Q: The target is a lipid-binding hydrolase from Segatella, possibly one domain of it. Where does this 63-residue minibinder sit on it?

Target: MKKILYFLSFVFVALFTACSEGDDFDIDYTPIAPVGGEYRINVERGYDASKTDAEYWASNPTDAEFIFKTDGTGTTSGVLYAYLSNTTDYDKDKAWIRVGSTASKAAYAINAKISIDMSSYTFGGENVDDFIGNSATATDKVTVSGKCGHNTYTTVSGSVTDEISFTYSRSDQPGYHYRVTGFKSTGWAEDNK

Starting binder: SLERMREMMQRMMEVAVEVVRELGPQVTEEDIERLLRRIFGPFAQYGSEEDYQELKRELRAAR

This is the structural model for those sequences.
Amino acid sequence: MKKILYFLSFVFVALFTACSEGDDFDIDYTPIAPVGGEYRINVERGYDASKTDAEYWASNPTDAEFIFKTDGTGTTSGVLYAYLSNTTDYDKDKAWIRVGSTASKAAYAINAKISIDMSSYTFGGENVDDFIGNSATATDKVTVSGKCGHNTYTTVSGSVTDEISFTYSRSDQPGYHYRVTGFKSTGWAEDNK
Amino acid sequence: SLERMREMMQRMMEVAVEVVRELGPQVTEEDIERLLRRIFGPFAQYGSEEDYQELKRELRAAR
């Protein structure tokens, strides 16, 4: 019964690919388009209630673990994606960052509007509303800090794409620190590792 | 062009809503999120998180 949903998903990817190949894409179509998109990510998680995110990750912690890896070998099976997207009004200095889906409030998942500087591709926000799990009402906060590299990542197939690197912490998980690294999806099957 | 991509996204949304309506209550939140990724992922740099949330609401309502 659900096989038609999975088949439909693959058909939609093919249709989007065919549509985008027929266009001359201008990276200025939307304010964040140069580095916006879907990223395939690694996620590290560690714990130290005595440190900020910056202090924790600068300490080169030995107790952090990869809960997700881009090749699916993290302690959680499967692959995770993050999304950097425009705001409704296409603000030039704001974007949405979402880790994971909004189907449930998973421990690693966030969805927050953050400030972005498009001259340096740096982004973040301190104690901003987190809309994950219940997108209509935010009851928790998230702190995010990171950046994108525009055309700074070379995939296994030799394609050049964008990369992302950021840290975050959630107000409902005091002492937990997350670090994300990843690259923008290319559409090539060999780059899905 | 952005107009062509928006038209394609609308067509995909209409098809997805009809499929979800036919399947009904067996469609889980995880199924809906998988569809959303396939529709929104390629559009993420050209659209908004609010577009994603609106599509999610429509798919949930179709069940």

A: Its three helices meet the target's greasy N-terminal helix and a surface of loops and strands. Every structure and binding outcome here is predicted, with nothing measured.

Q: What do the binder mutations Arg37→Ile, Gln45→Asn and Glu49→Gln do?

A: Arg37 and Glu49 form salt bridges with target Glu38 and Arg98, respectively, while Gln45 lies against target Ala33 and Gly36. Predicted affinity decreases. No reliable pose emerges, though neutralizing both bridges is a plausible cause.

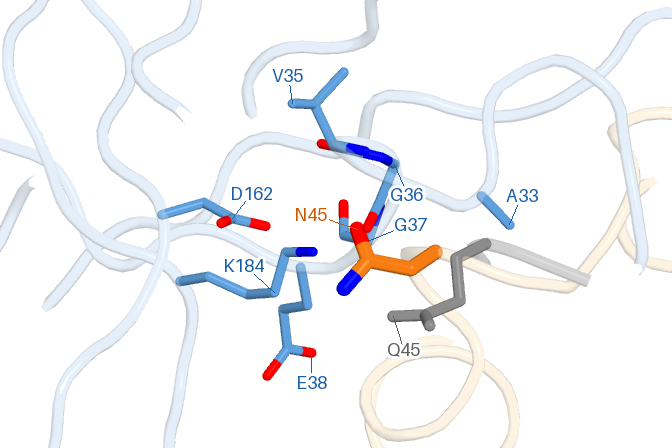
Gln45→Asn is overlaid on the earlier pose, old side chain gray and new orange, with target residues including Ala33 and Gly36 blue. Throughout, dashed lines are the polar contacts of just the one model drawn; a bond that most other predictions lack is treated as absent in the text.

Q: And Arg37→Ile with Gly41→Leu?

A: Arg37 also hydrogen-bonds to target Tyr81, and Gly41 grazes target Glu38. The variant comes out behind in the prediction. Its placement is uncertain, but greasy side chains may suit that acidic neighbor poorly.

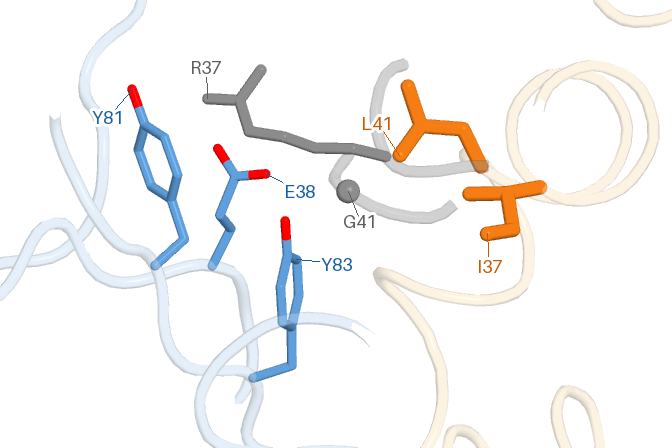
Arg37→Ile and Gly41→Leu are overlaid on the earlier pose beside target Glu38, Tyr81 and Tyr83.

Q: What about Arg4→Glu, Arg38→Ser and Gln53→Gly?

A: Arg4 pairs with target Asp23, Arg38 touches target Ser9, and Gln53 skims target Thr102 and Asn111. The set is predicted to diminish binding. With no dependable pose, repulsion from Asp23 and a helix loosened by glycine remain guesses.

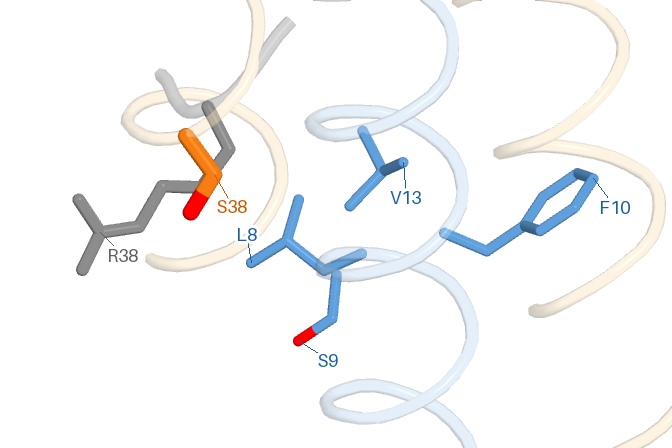
Arg38→Ser appears near target Ser9 and Phe10.

Q: How do Gln45→Asn and Asp51→Ser fare?

A: Gln45 hydrogen-bonds through its backbone to target Thr30 and Asn86; Asp51 hardly reaches target Tyr90. Predicted affinity decreases, and the pose is unresolved. The shorter asparagine might fit the target loop less well.

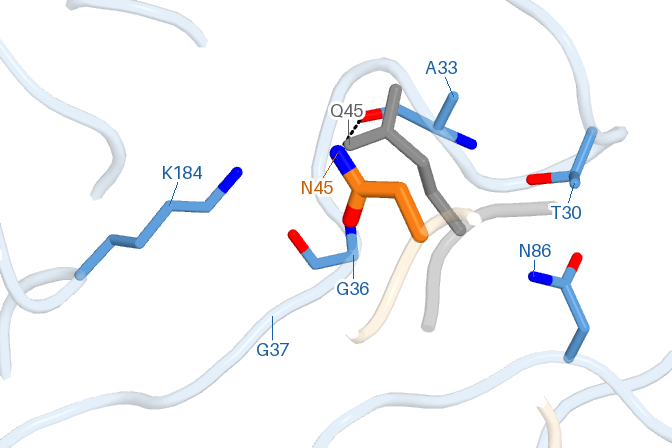
Gln45→Asn is shown with target Thr30, Ala33 and Asn86.

Q: And Met8→Asp, Arg38→Lys and Gly47→Ala?

A: Met8 rests against target Leu15 and Cys19, Arg38 meets target Ser9, and Gly47 shares a backbone hydrogen bond with target Asn86. The combination is predicted to be damaging. No clear pose results; placing a charge against a greasy patch may contribute.

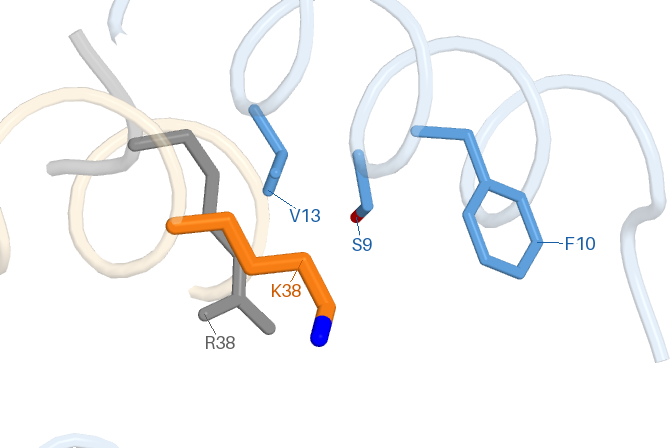
Arg38→Lys appears beside target Ser9, Phe10 and Val13.

Q: What happens with Arg38→Gln and Glu49→Val?

A: Arg38 contacts target Ser9, while Glu49 nestles among target Trp96, Arg98 and Asn111. This variant falls behind in the prediction. Its contacts are uncertain, but valine cannot form glutamate's salt bridge, which may matter.

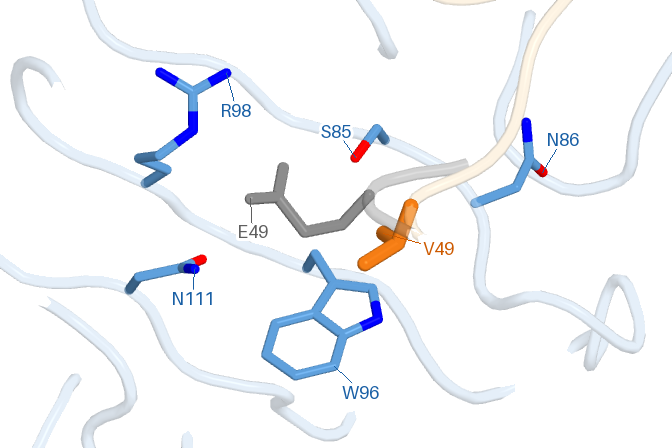
Glu49→Val is overlaid on the earlier pose near target Trp96, Arg98 and Asn111.

Q: How about Arg4→Leu with Asp31→Tyr?

A: The originals form salt bridges with target Asp23 and Lys2, respectively. Replacing them is predicted to diminish binding. The binder finds no convincing position, perhaps because both charge pairs are removed.

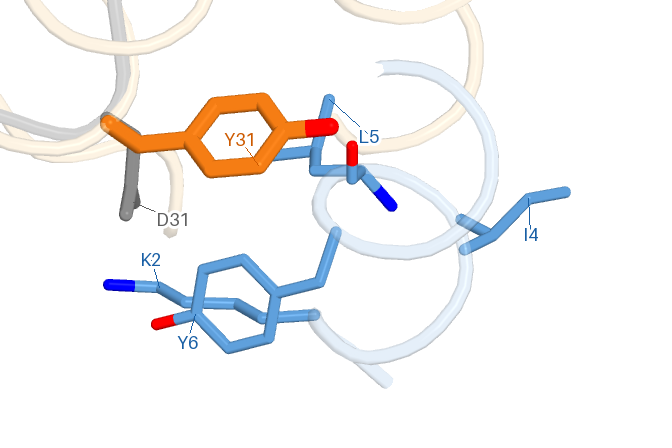
Asp31→Tyr is overlaid on the earlier pose near target Lys2 and Leu5.

Q: And Glu30→Asp, Tyr46→Phe and Glu49→Phe?

A: Glu30 has no lasting contact, Tyr46 leans on target Tyr29, and Glu49 pairs with target Arg98. Predicted affinity decreases. The geometry is unreliable, though a bulky, uncharged ring may substitute poorly for Glu49.

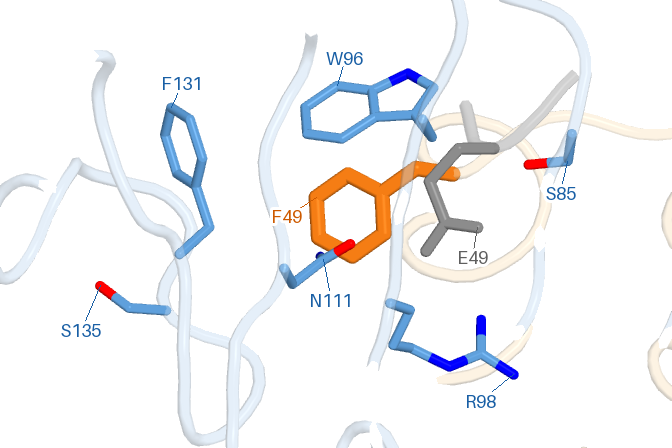
Glu49→Phe is shown with target Trp96, Arg98 and Phe131.

Q: What do Glu33→Pro and Glu49→Ile do?

A: Glu33 touches target Ser101, and Glu49 bonds to target Arg98 and Asn111. The pair is predicted to be damaging, so the start remains the running best. No pose is trustworthy; proline could distort the second helix, and isoleucine lacks a polar side chain.

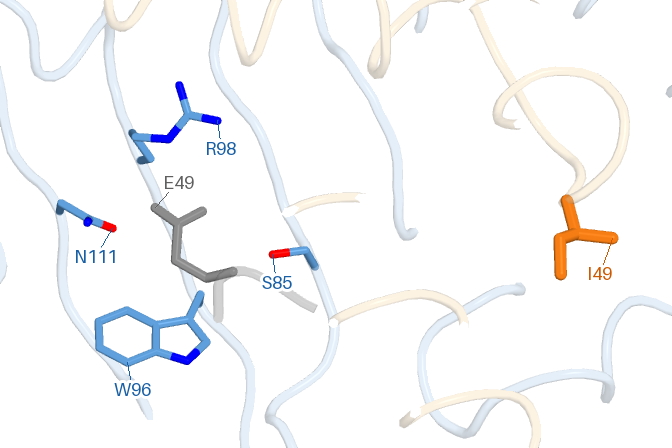
Glu49→Ile is overlaid on the earlier pose beside target Trp96 and Arg98.

Q: What about Met12→His, Arg34→Glu and Gly47→Leu?

A: Met12 contacts target Phe12, Leu15 and Phe16, Arg34 touches target Tyr6, and Gly47 bonds to target Asn86. Predicted affinity increases greatly, making this the running best. His12 touches Leu15, Glu34 has no stable partner, and Leu47 keeps the backbone bonds. Binder Tyr46 gains target Ala33, while some contacts with the target helix disappear. These changes do not clearly explain the gain.

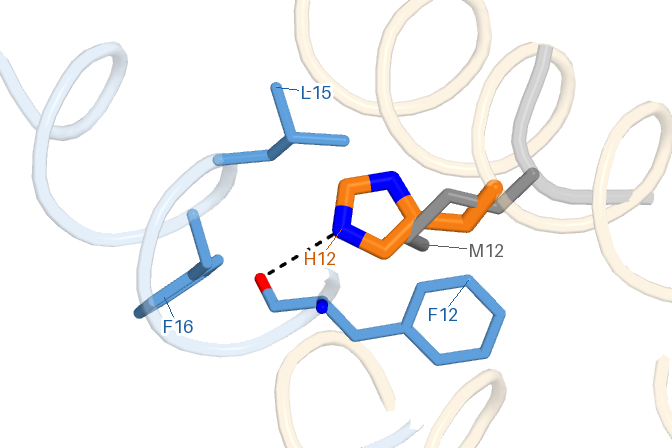
Met12→His appears beside target Phe12, Leu15 and Phe16.

Q: From there, how do Leu2→Phe and Glu50→Lys fare?

A: Leu2 touches target Thr30, and Glu50 hydrogen-bonds to target Thr88. The variant comes out far behind in the prediction. Phe2 adds target Tyr29, but Lys50 only brushes Thr88, and binder Glu49 loses its bond to target Asn111. The polar losses may outweigh the added packing.

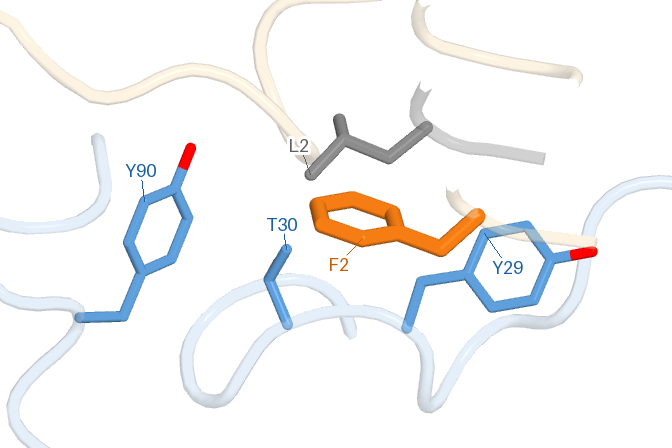
Leu2→Phe is shown with target Tyr29, Thr30 and Tyr90.

Q: And Met13→Ala with Lys56→Leu?

A: Met13 has no regular partner; Lys56 hydrogen-bonds to target Thr102. The pair is predicted to boost binding and joins the running best. Ala13 stays clear and Leu56 merely grazes target Ala103, so the benefit may be indirect: binder Glu49 and Tyr52 gain bonds to the backbones of target Asn86 and Ser101.

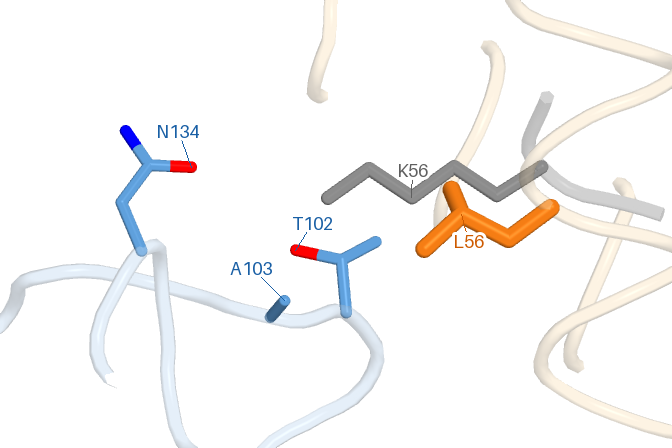
Lys56→Leu appears near target Thr102, Ala103 and Asn134.

Q: What happens with His12→Gln, Gln45→Arg and Glu58→Arg?

A: His12 now contacts target Phe12, Leu15 and Phe16, Gln45 bonds to target Thr30, Ala33 and Asn86, and Glu58 lacks a steady partner. The mutations are predicted to be tolerated, with little change, and the running best stands. The binder shifts: Gln12 keeps Phe16, and Arg45 holds Ala33 and Asn86 but approaches the target's positive Lys184. New contacts with target Tyr29 may offset that repulsion.

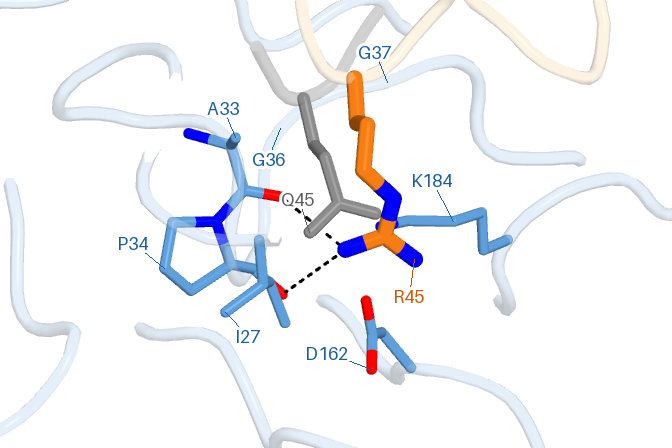
Gln45→Arg is shown with target Ala33, Gly36 and Lys184.

Q: How about Met9→Tyr and Phe40→Tyr?

A: Met9 makes no consistent contact, while Phe40 lies against target Tyr83. Together the mutations are predicted to be advantageous, and both carry forward. Tyr40 retains Tyr83, and Tyr9 has no steady partner. Binder Ser1 and Met5 gain target Tyr29, suggesting better seating, though neither mutation can be credited alone.

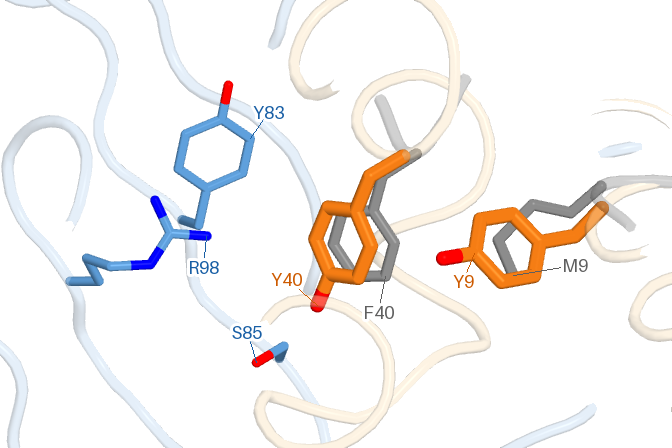
Phe40→Tyr and Met9→Tyr are shown with target Tyr83, Ser85 and Arg98.

Q: And Ile39→Trp with Tyr40→Asp?

A: Ile39 currently has no firm contact, and Tyr40 rests on target Tyr83. Predicted affinity decreases sharply. No credible pose remains; lost aromatic packing or tryptophan's bulk could be responsible.

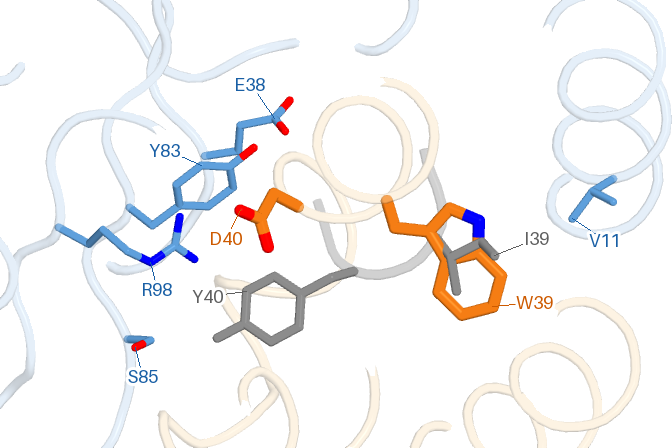
Tyr40→Asp and Ile39→Trp are overlaid on the earlier pose near target Val11, Glu38 and Tyr83.

Q: What do Pro25→Gly, Ile39→Val and Glu58→Arg do?

A: None of the originals consistently touches the target. Predicted affinity is essentially unchanged, so the running best stays. Val39 reaches target Phe12, while binder Gln45 loses its bond to target Ala33, possibly an even trade.

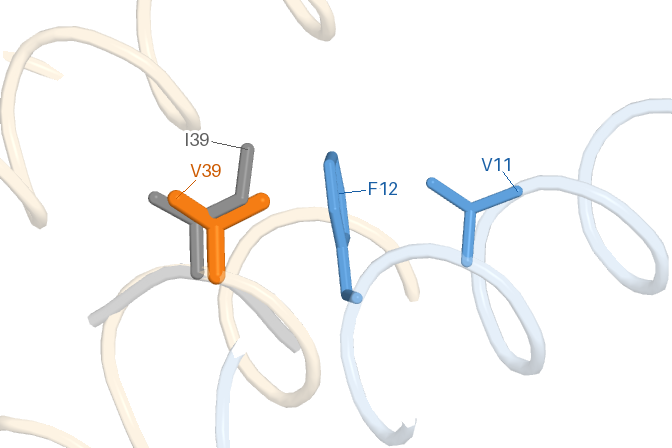
Ile39→Val appears beside target Val11 and Phe12.

Q: What about Arg6→Tyr and Tyr46→Val?

A: Arg6 hydrogen-bonds to target Tyr90, and Tyr46 spreads across target Phe25, Tyr29, Thr30 and Ala33. The pair is predicted to diminish binding severely. Tyr6 loses hold, and Val46 retains only Tyr29 and a backbone bond to Tyr90. Valine is probably too small for this loop, although losing Arg6 may also count.

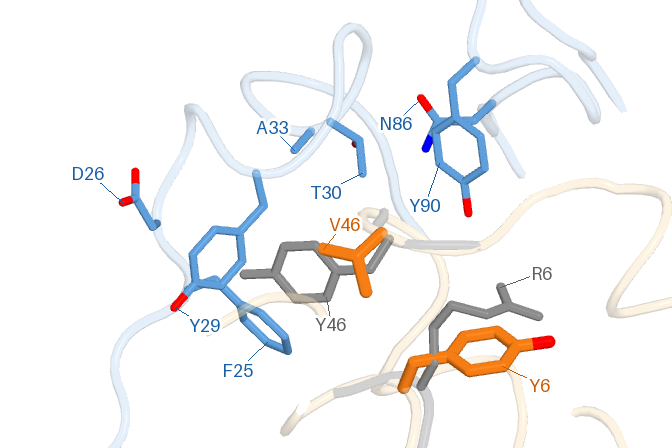
Tyr46→Val and Arg6→Tyr are shown with target Phe25, Tyr29 and Tyr90.

Q: And Leu35→Glu with Glu49→Ile?

A: Leu35 meets target Leu8; Glu49 engages target Ser85, Asn86, Trp96, Arg98 and Asn111. The prediction puts this variant far behind. Glu35 hydrogen-bonds to target Ser9, while Ile49 keeps only Asn86 and Trp96. Sacrificing both a greasy contact and a salt bridge likely explains the drop.

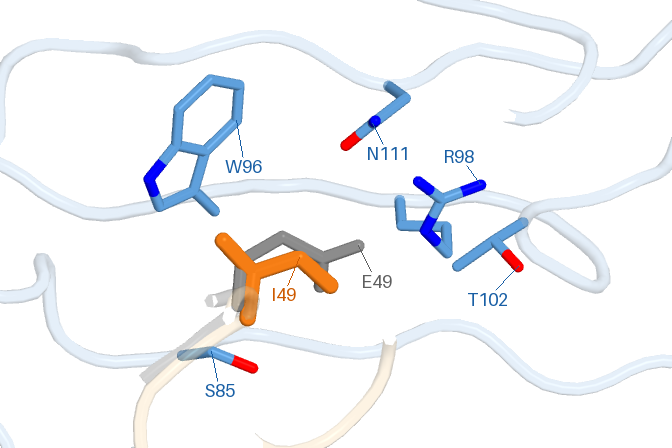
Glu49→Ile appears among target Trp96, Arg98 and Asn111.

Q: Which design is best overall?

A: The one carrying Met9→Tyr, Met12→His, Met13→Ala, Arg34→Glu, Phe40→Tyr, Gly47→Leu and Lys56→Leu. It comes out far ahead of the start in the prediction, with a confidently modelled interface.

Its sequence: SLERMREMYQRHAEVAVEVVRELGPQVTEEDIEELLRRIYGPFAQYLSEEDYQELLRELRAAR

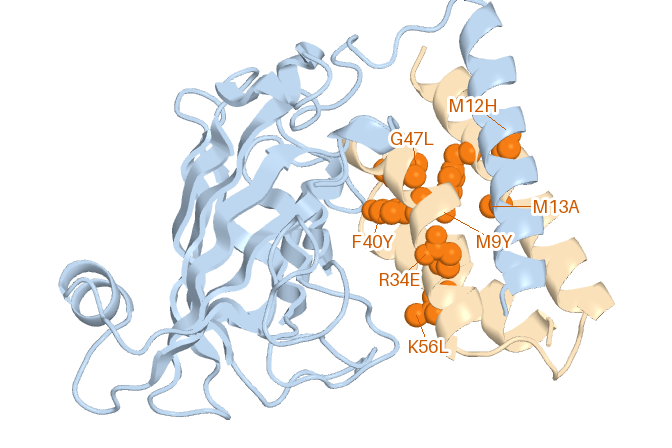
The whole complex shows the target pale blue and the binder pale orange, with side chains that differ from the start as orange spheres.

Q: So what does this target want from a binder?

A: The predictions favor an interface centered on binder positions 45 to 49. That means glutamate at 49 for target Arg98 and Asn111, a large aromatic at 46 against the target loop around Tyr29, and backbone bonds from 45, 47 and 49 to target Asn86. Around this, they favor an aromatic at 40 for target Tyr83, a greasy residue at 35 for target Leu8, arginines at 4 and 6 for target Asp23 and Tyr90, and glutamate at 50 for target Thr88.

They disfavor removing the charge at 49, shrinking 46, or putting acids at the greasy contact positions 8, 35 and 40. The predicted gains preserve the central contacts, but every variant combines mutations, so each single-position preference remains an inference.